Redesigning a minibinder against ribosomal protein uL10

The target was large ribosomal subunit protein uL10 from Xylella fastidiosa, taken as this sequence: MALNIFQKQEVVEELAGVATKAHSLIVAEYAGITVSQMTAMRKQARESGVYLKVVKNKLAARALGDTEYAVIKEKLIGPLLYAFSLEDPGAAGRLIKEFSKKHDKLKSKTVSLGGVLYPAGHVDVLASLPTRLQALAMLARVLSEPVTLFARAIKAVADDKSETVAVSAPEASQA

The starting design was a minibinder of 63 residues: NPFYIPGFSPEEQRAYNEIMGIILMREAEREFKKLYKKLSEELRKRFAREYLITLKKLKVYLN

Folding the sequences together gives this model.
Amino acid sequence: MALNIFQKQEVVEELAGVATKAHSLIVAEYAGITVSQMTAMRKQARESGVYLKVVKNKLAARALGDTEYAVIKEKLIGPLLYAFSLEDPGAAGRLIKEFSKKHDKLKSKTVSLGGVLYPAGHVDVLASLPTRLQALAMLARVLSEPVTLFARAIKAVADDKSETVAVSAPEASQA
Amino acid sequence: NPFYIPGFSPEEQRAYNEIMGIILMREAEREFKKLYKKLSEELRKRFAREYLITLKKLKVYLN
């Protein structure tokens, strides 16, 4: 609990490094969660690509101040749990939603994505977000027909064949 | 509307559309950067113009 200067700096650096990679952040109140419940949540977080950590608010504010998550600064009151989505933007949302159903003491406080602050109820919105591959497939559908080189490249990545499309730009020969 | 989620309130649907805009633009930028490096100088100009058209289409669908 009482960390020396070097230990505090390590926590700040670790959290800042995670924040640069993360797709989204959920901040939750965890008062009343038992040690066994916390252990179960940490296990599921590891399995679903969520970085989960209890951090003193002053250290979190220092770590996140130069990141897109700086917007959460005014919400950092009381003992808080930090959940960063590492694999896709919805991972933390799905984790927190699932555990909040089972354990009413876990309460989301705020959500942040894209430098924007969202209210606690928007955990459900994050839980509904696509995976990275699903997002590429949705992008391809929005572009309708893949008539452009860029649209064909996006579709190929969504179909897991990006290298073939990128090298097959046939119209360059006649210009 | 390809982004409509049955059961969301209007407020939730608006937040979902805003967040989806952020996510899809990030994925488009990531793929643009990867593919741009692989292209000849001649094709890079065309590819960049088509990328900008893609961004405009996304904004229309998400409003």

The site was largely helical and hydrophobic. The binder's first helix lay across target L113, Y118, V125 and L129 and continued past R132, while its second helix covered target V142, L143, L149 and F150. All structures and binding effects here were calculated, and none was measured. Each mutant was made from the best design so far, which we will call the parent.

Mutant 1. The swap R46N replaced a second-helix arginine that only grazed target E171. Predicted binding was unchanged. The asparagine found no lasting partner, and binder L58 lost contact with target V142, which suggested that neither old contact had counted for much.

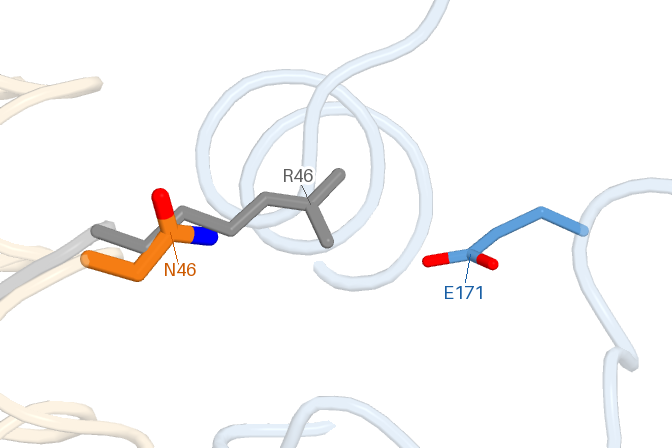
R46N near target E171, with the old side chain in gray, the new one in orange and the target in blue. Throughout, dashed lines are the polar contacts of just the one model drawn; the text counts only contacts that most of the models share.

Mutant 2. In the first helix, L35I altered a leucine in faint contact with target A153. The swap was predicted to be harmless but brought no gain, so the parent stayed. Isoleucine met A153 just as lightly, and moving the side chain's branch apparently mattered little.

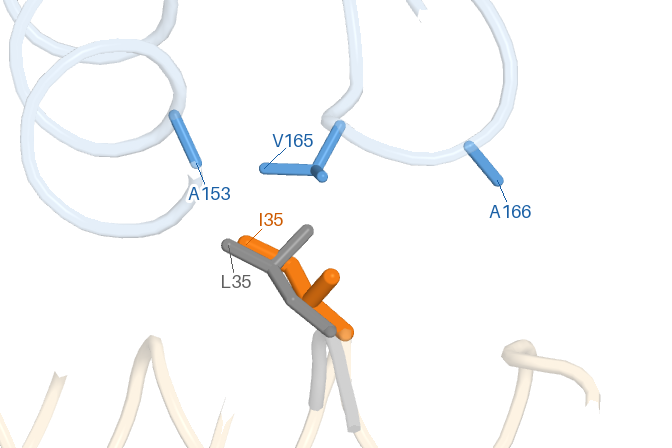
L35I beside target A153, V165 and A166.

Mutant 3. E27I removed a first-helix glutamate that lay against target R132 and formed a salt bridge with it. Predicted binding was improved, and this mutant became the parent. The isoleucine settled against target H23 and L136. Elsewhere, binder Y16 gained a hydrogen bond to the backbone of target S128, and binder R30 no longer sat near the like-charged R132. Nonpolar packing, together with these adjustments, was probably worth more than the salt bridge.

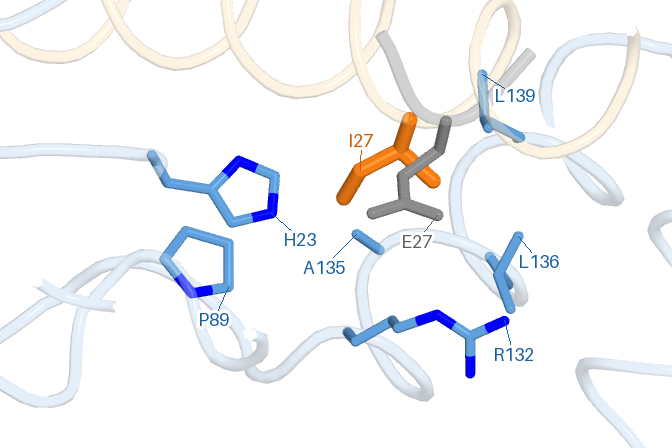
E27I among target H23, P89, R132, A135, L136 and L139.

Mutant 4. E18Q took the charge off a first-helix glutamate that brushed target Y118. The calculation disfavored it. Glutamine made a hydrogen bond to Y118, but binder Y16 lost its bond to target S128. That loss, or the missing charge, may have outweighed the new interaction.

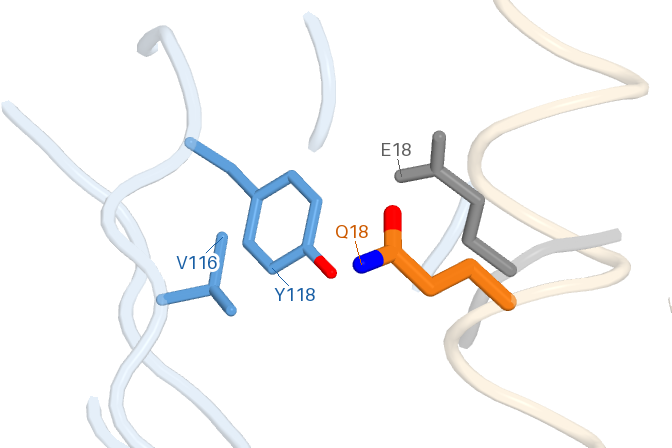
E18Q with target V116 and Y118.

Mutant 5. F47Y added a hydroxyl to a second-helix ring resting on target L149 and F150. This was predicted to be tolerated, and the parent was retained. Tyrosine kept both partners, so the aromatic ring seemed to be the useful part.

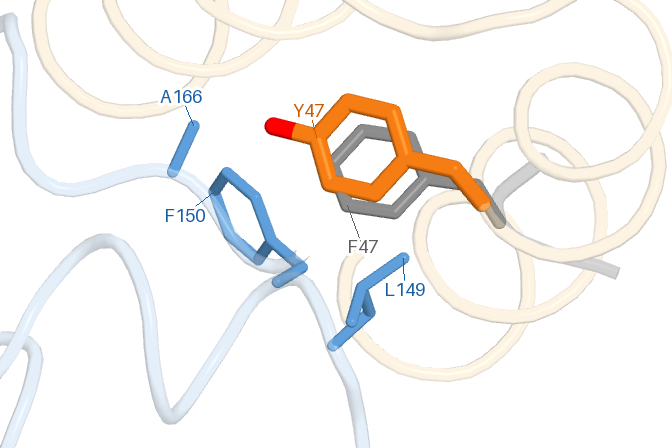
F47Y next to target L149, F150 and A166.

Mutant 6. L43Q put a polar amide in place of a second-helix leucine that had no persistent contact with the target. Predicted binding was reduced. Glutamine only skimmed target V167, and the distant bond between binder Y16 and target S128 disappeared. The local contacts did not explain the result.

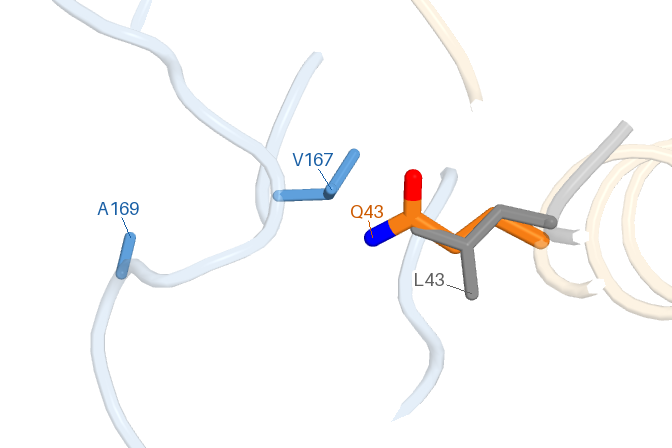
L43Q near target V167 and A169.

Mutant 7. F32V shrank a first-helix phenylalanine that leaned on target F150. The swap was predicted to impair binding. Valine still reached F150, but presumably covered it less well than a broad ring could. The bond from binder Y16 to target S128 was also lost.

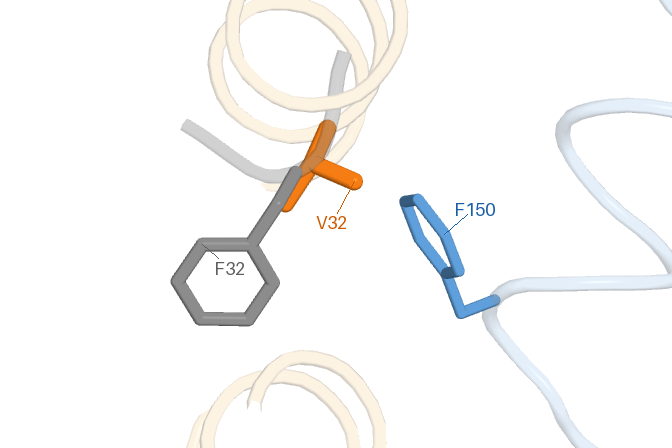
F32V alongside target F150.

Mutant 8. L43I returned to the binder leucine that lacked a regular target partner. Predicted binding stayed about level, and the swap was not adopted. Isoleucine made only glancing contact with target L149, as might be expected at the edge of an interface.

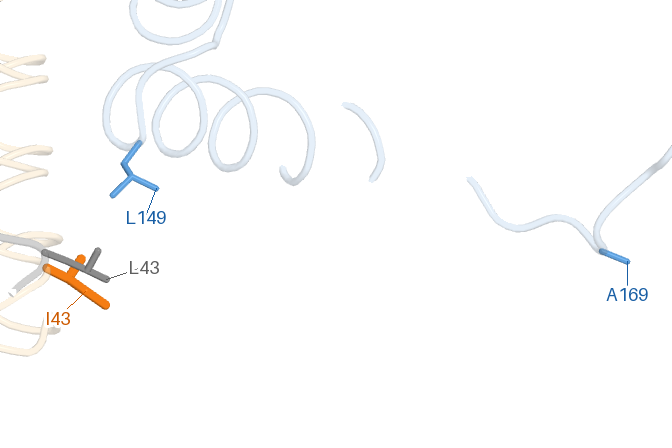
L43I with target L149 and A169.

Mutant 9. I19L rearranged a first-helix side chain seated among target L113, Y118 and L129. It was predicted to be severely damaging. Leucine touched the same residues, yet binder Y16 and R26 lost their hydrogen bonds to the target backbone at S128 and H23, respectively. The different branching may have shifted how the helix sat, even though size and hydrophobicity were conserved.

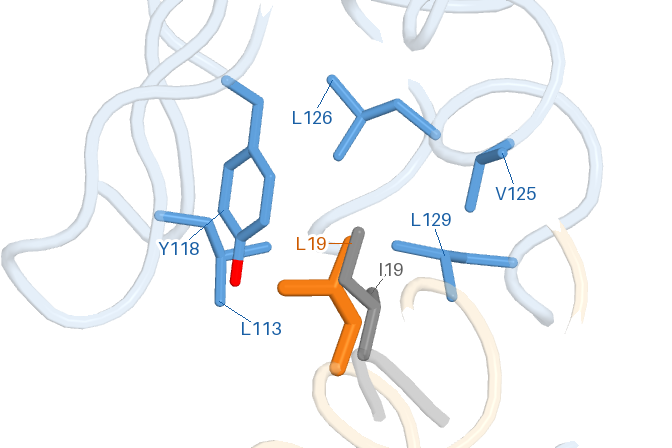
I19L among target L113, Y118, V125, L126 and L129.

Mutant 10. L43F placed an aromatic ring where the binder's leucine had no steady hold on the target. The calculation showed no real preference, and the parent stood. Phenylalanine reached target P170, near the end of the chain, but that peripheral contact seemed to add little.

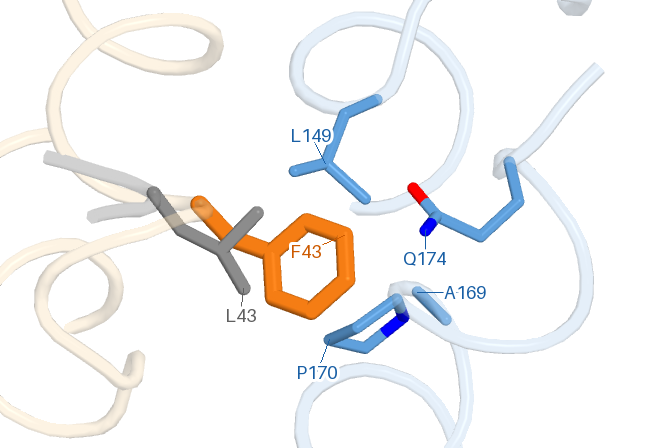
L43F near target L149, A169, P170 and Q174.

Mutant 11. L35Q made a first-helix position polar, replacing a leucine that in this parent rested against target A153. The swap was predicted to be helpful, and it joined E27I in the parent. Glutamine kept the A153 contact and added none, so the contacts left the gain unexplained. An amide may simply have suited a partly exposed position better than leucine or isoleucine did.

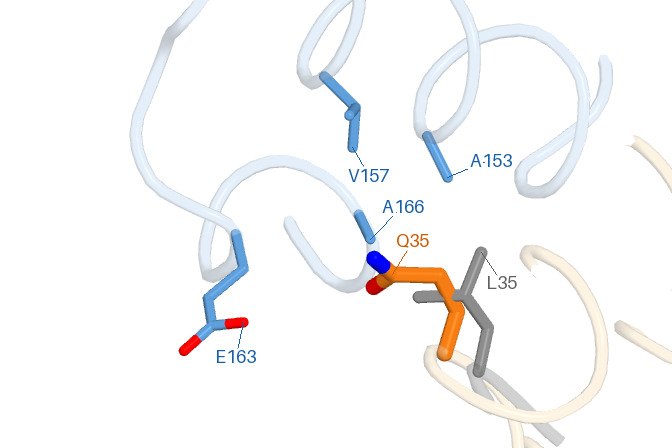
L35Q beside target A153, V157, E163 and A166.

Mutant 12. A28W greatly enlarged a first-helix alanine that sat against target L139. Predicted binding was sharply reduced. Tryptophan reached target L139, L143, F150 and I154, but binder Y16 lost its bond to target S128, and binder R26 its packing against target H23. The ring probably acted as a wedge, making contacts of its own while unsettling the helix.

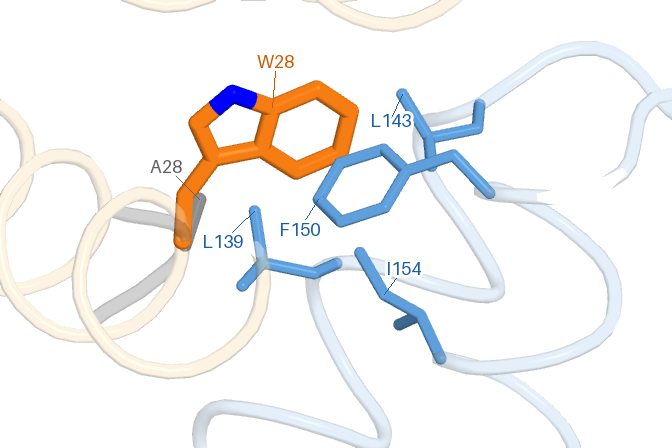
A28W among target L139, L143, F150 and I154.

Mutant 13. L43Q came up again, now in a parent carrying Q35, where the leucine lightly touched target L149. This time it was predicted to be harmless, though it was not kept. Glutamine had no stable target contact. The difference from mutant 6 could have reflected the new background or variability in the calculation.

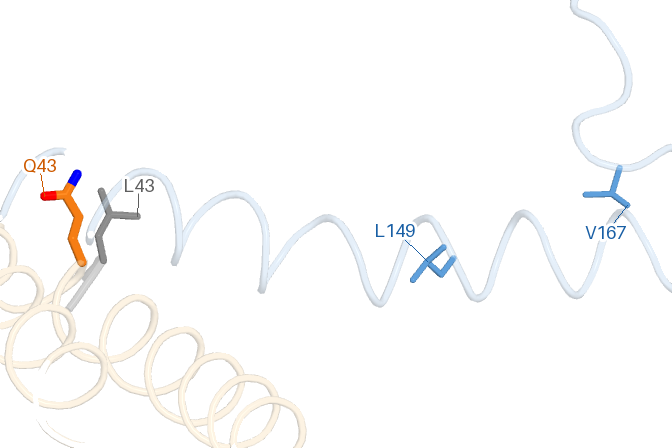
L43Q with target L149 and V167.

Mutant 14. Near the start of the first helix, E11L replaced a glutamate that just reached target H122. Predicted binding was unchanged, and so was the parent. Leucine engaged H122 no more firmly, and was probably too peripheral to bury its hydrophobic surface.

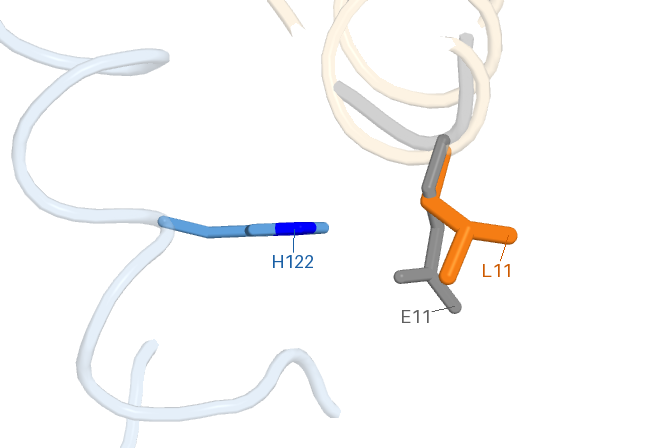
E11L next to target H122.

Mutant 15. I19L was repeated in the current parent, where the isoleucine still met target L113, Y118 and L129. It was predicted to be harmful, though less dramatically than before. Leucine held on to L113 and Y118 but lost L129. The structural details differed between the two attempts, yet both pointed to a preference for isoleucine's shape.

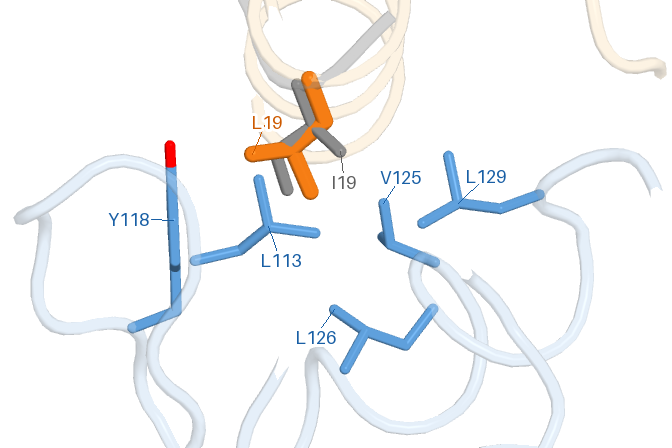
I19L with target L113, Y118, V125, L126 and L129.

Mutant 16. Y16S cut back the first-helix tyrosine that lay across target V125, S128 and L129 and bonded to the S128 backbone. This mutant was disfavored by the calculation. Serine retained only a faint contact with V125. Although it also had a hydroxyl, it was evidently too short to replace either the bond or the ring's packing.

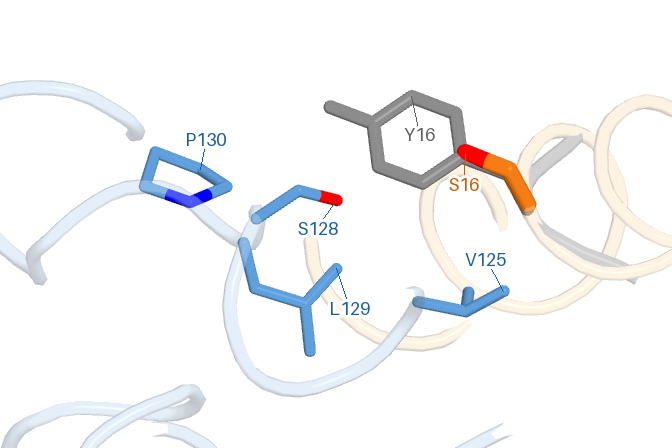
Y16S beside target V125, S128, L129 and P130.

Mutant 17. L58W enlarged a second-helix leucine that rested on target L139. It was predicted to be advantageous and was carried into the parent. Tryptophan spread over target L139, V142, L143, F150 and I154 and formed a hydrogen bond to the L139 backbone. Binder E50 also gained contact with target L149 and a bond to the F150 backbone. A28W had reached nearly the same patch, but from position 58 the ring apparently had room to fit.

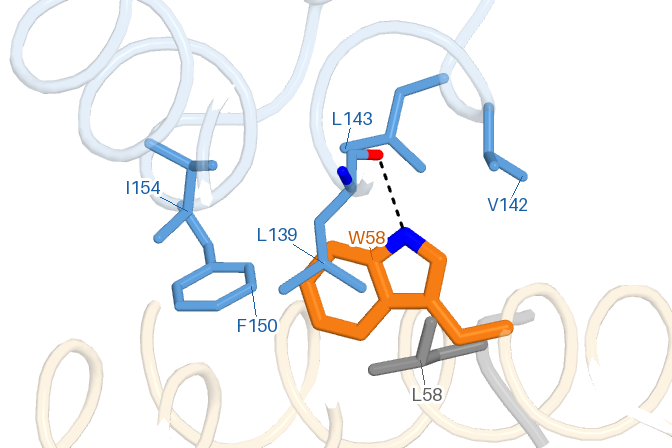
L58W among target L139, V142, L143, F150 and I154.

Mutant 18. One helical turn away, T54F replaced a threonine that touched target L143 and F150. The swap was predicted to impair binding. Phenylalanine kept those partners and added target L139, while binder W58 lost its backbone hydrogen bond and its contacts with L143 and F150. The two large rings seemed to compete for one surface.

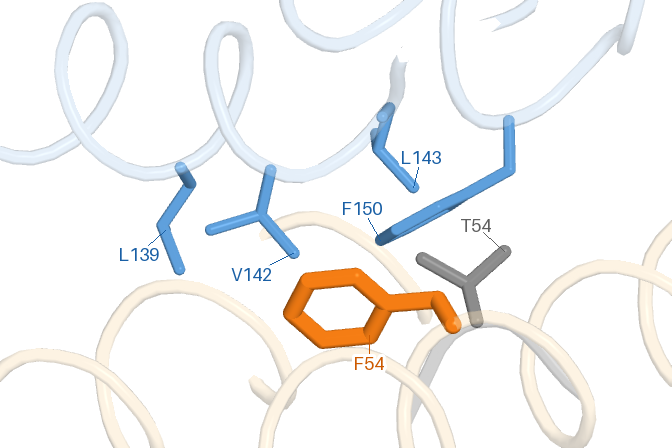
T54F with target L139, V142, L143 and F150.

Mutant 19. E50I exchanged a second-helix glutamate that lay along target T148 and L149 and hydrogen-bonded to the backbone of L149 and F150. Predicted binding was reduced. Isoleucine touched F150, but its side chain could make no such bonds, and binder E31, F32 and F47 also lost contacts. Unlike the glutamate at position 27, this one probably served as a polar anchor.

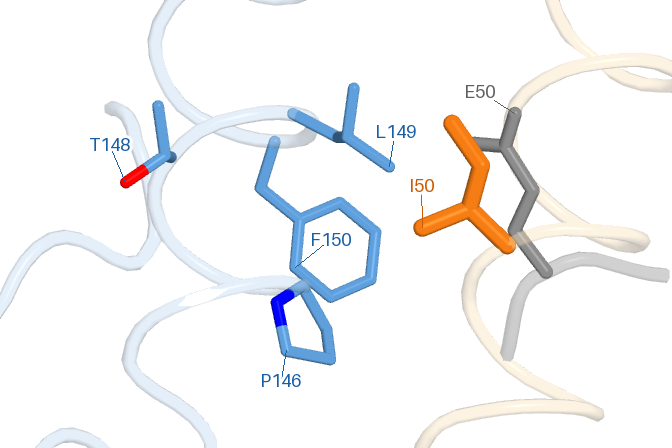
E50I near target P146, T148, L149 and F150.

The best design overall was mutant 17, carrying E27I+L35Q+L58W. Its predicted binding was greatly improved over the start, and its interface was modelled with confidence.

Its sequence was: NPFYIPGFSPEEQRAYNEIMGIILMRIAEREFKKQYKKLSEELRKRFAREYLITLKKWKVYLN

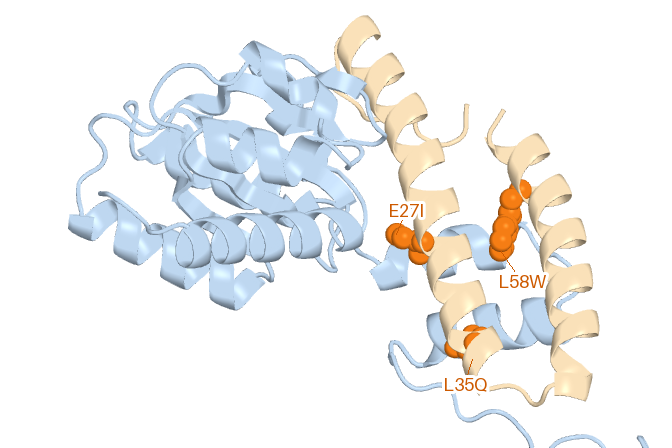
The final complex, with the target in pale blue, the binder in pale orange and the side chains of E27I+L35Q+L58W as orange spheres.

So what did this target want from a binder? Along the first helix, the predictions favored a closely fitted hydrophobic face: tyrosine at 16 across target V125, S128 and L129, isoleucine at 19 against target L113, Y118 and L129, and isoleucine at 27 by target H23 and L136. Binder M20, I23 and L24 completed that face, though they were never varied. Further along, phenylalanine was preferred to valine at 32, and glutamine was the favored residue of those tried at 35.

On the second helix, the predictions favored glutamate at 50 for its bonds to the target backbone, the compact threonine at 54, and tryptophan at 58 to cover the patch around target L139, L143 and F150. Either phenylalanine or tyrosine served at 47, while the swaps at binder positions 11, 43 and 46 offered no gain.

The calculations argued against large rings at binder positions 28 and 54, leucine at 19, trimming the aromatics at 16 and 32, and the neutral replacements tried at 18 and 50. Several disfavored mutants made new contacts while losing the hydrogen bond from binder Y16 or W58 to the target backbone, so each added contact had to be weighed against what it disturbed.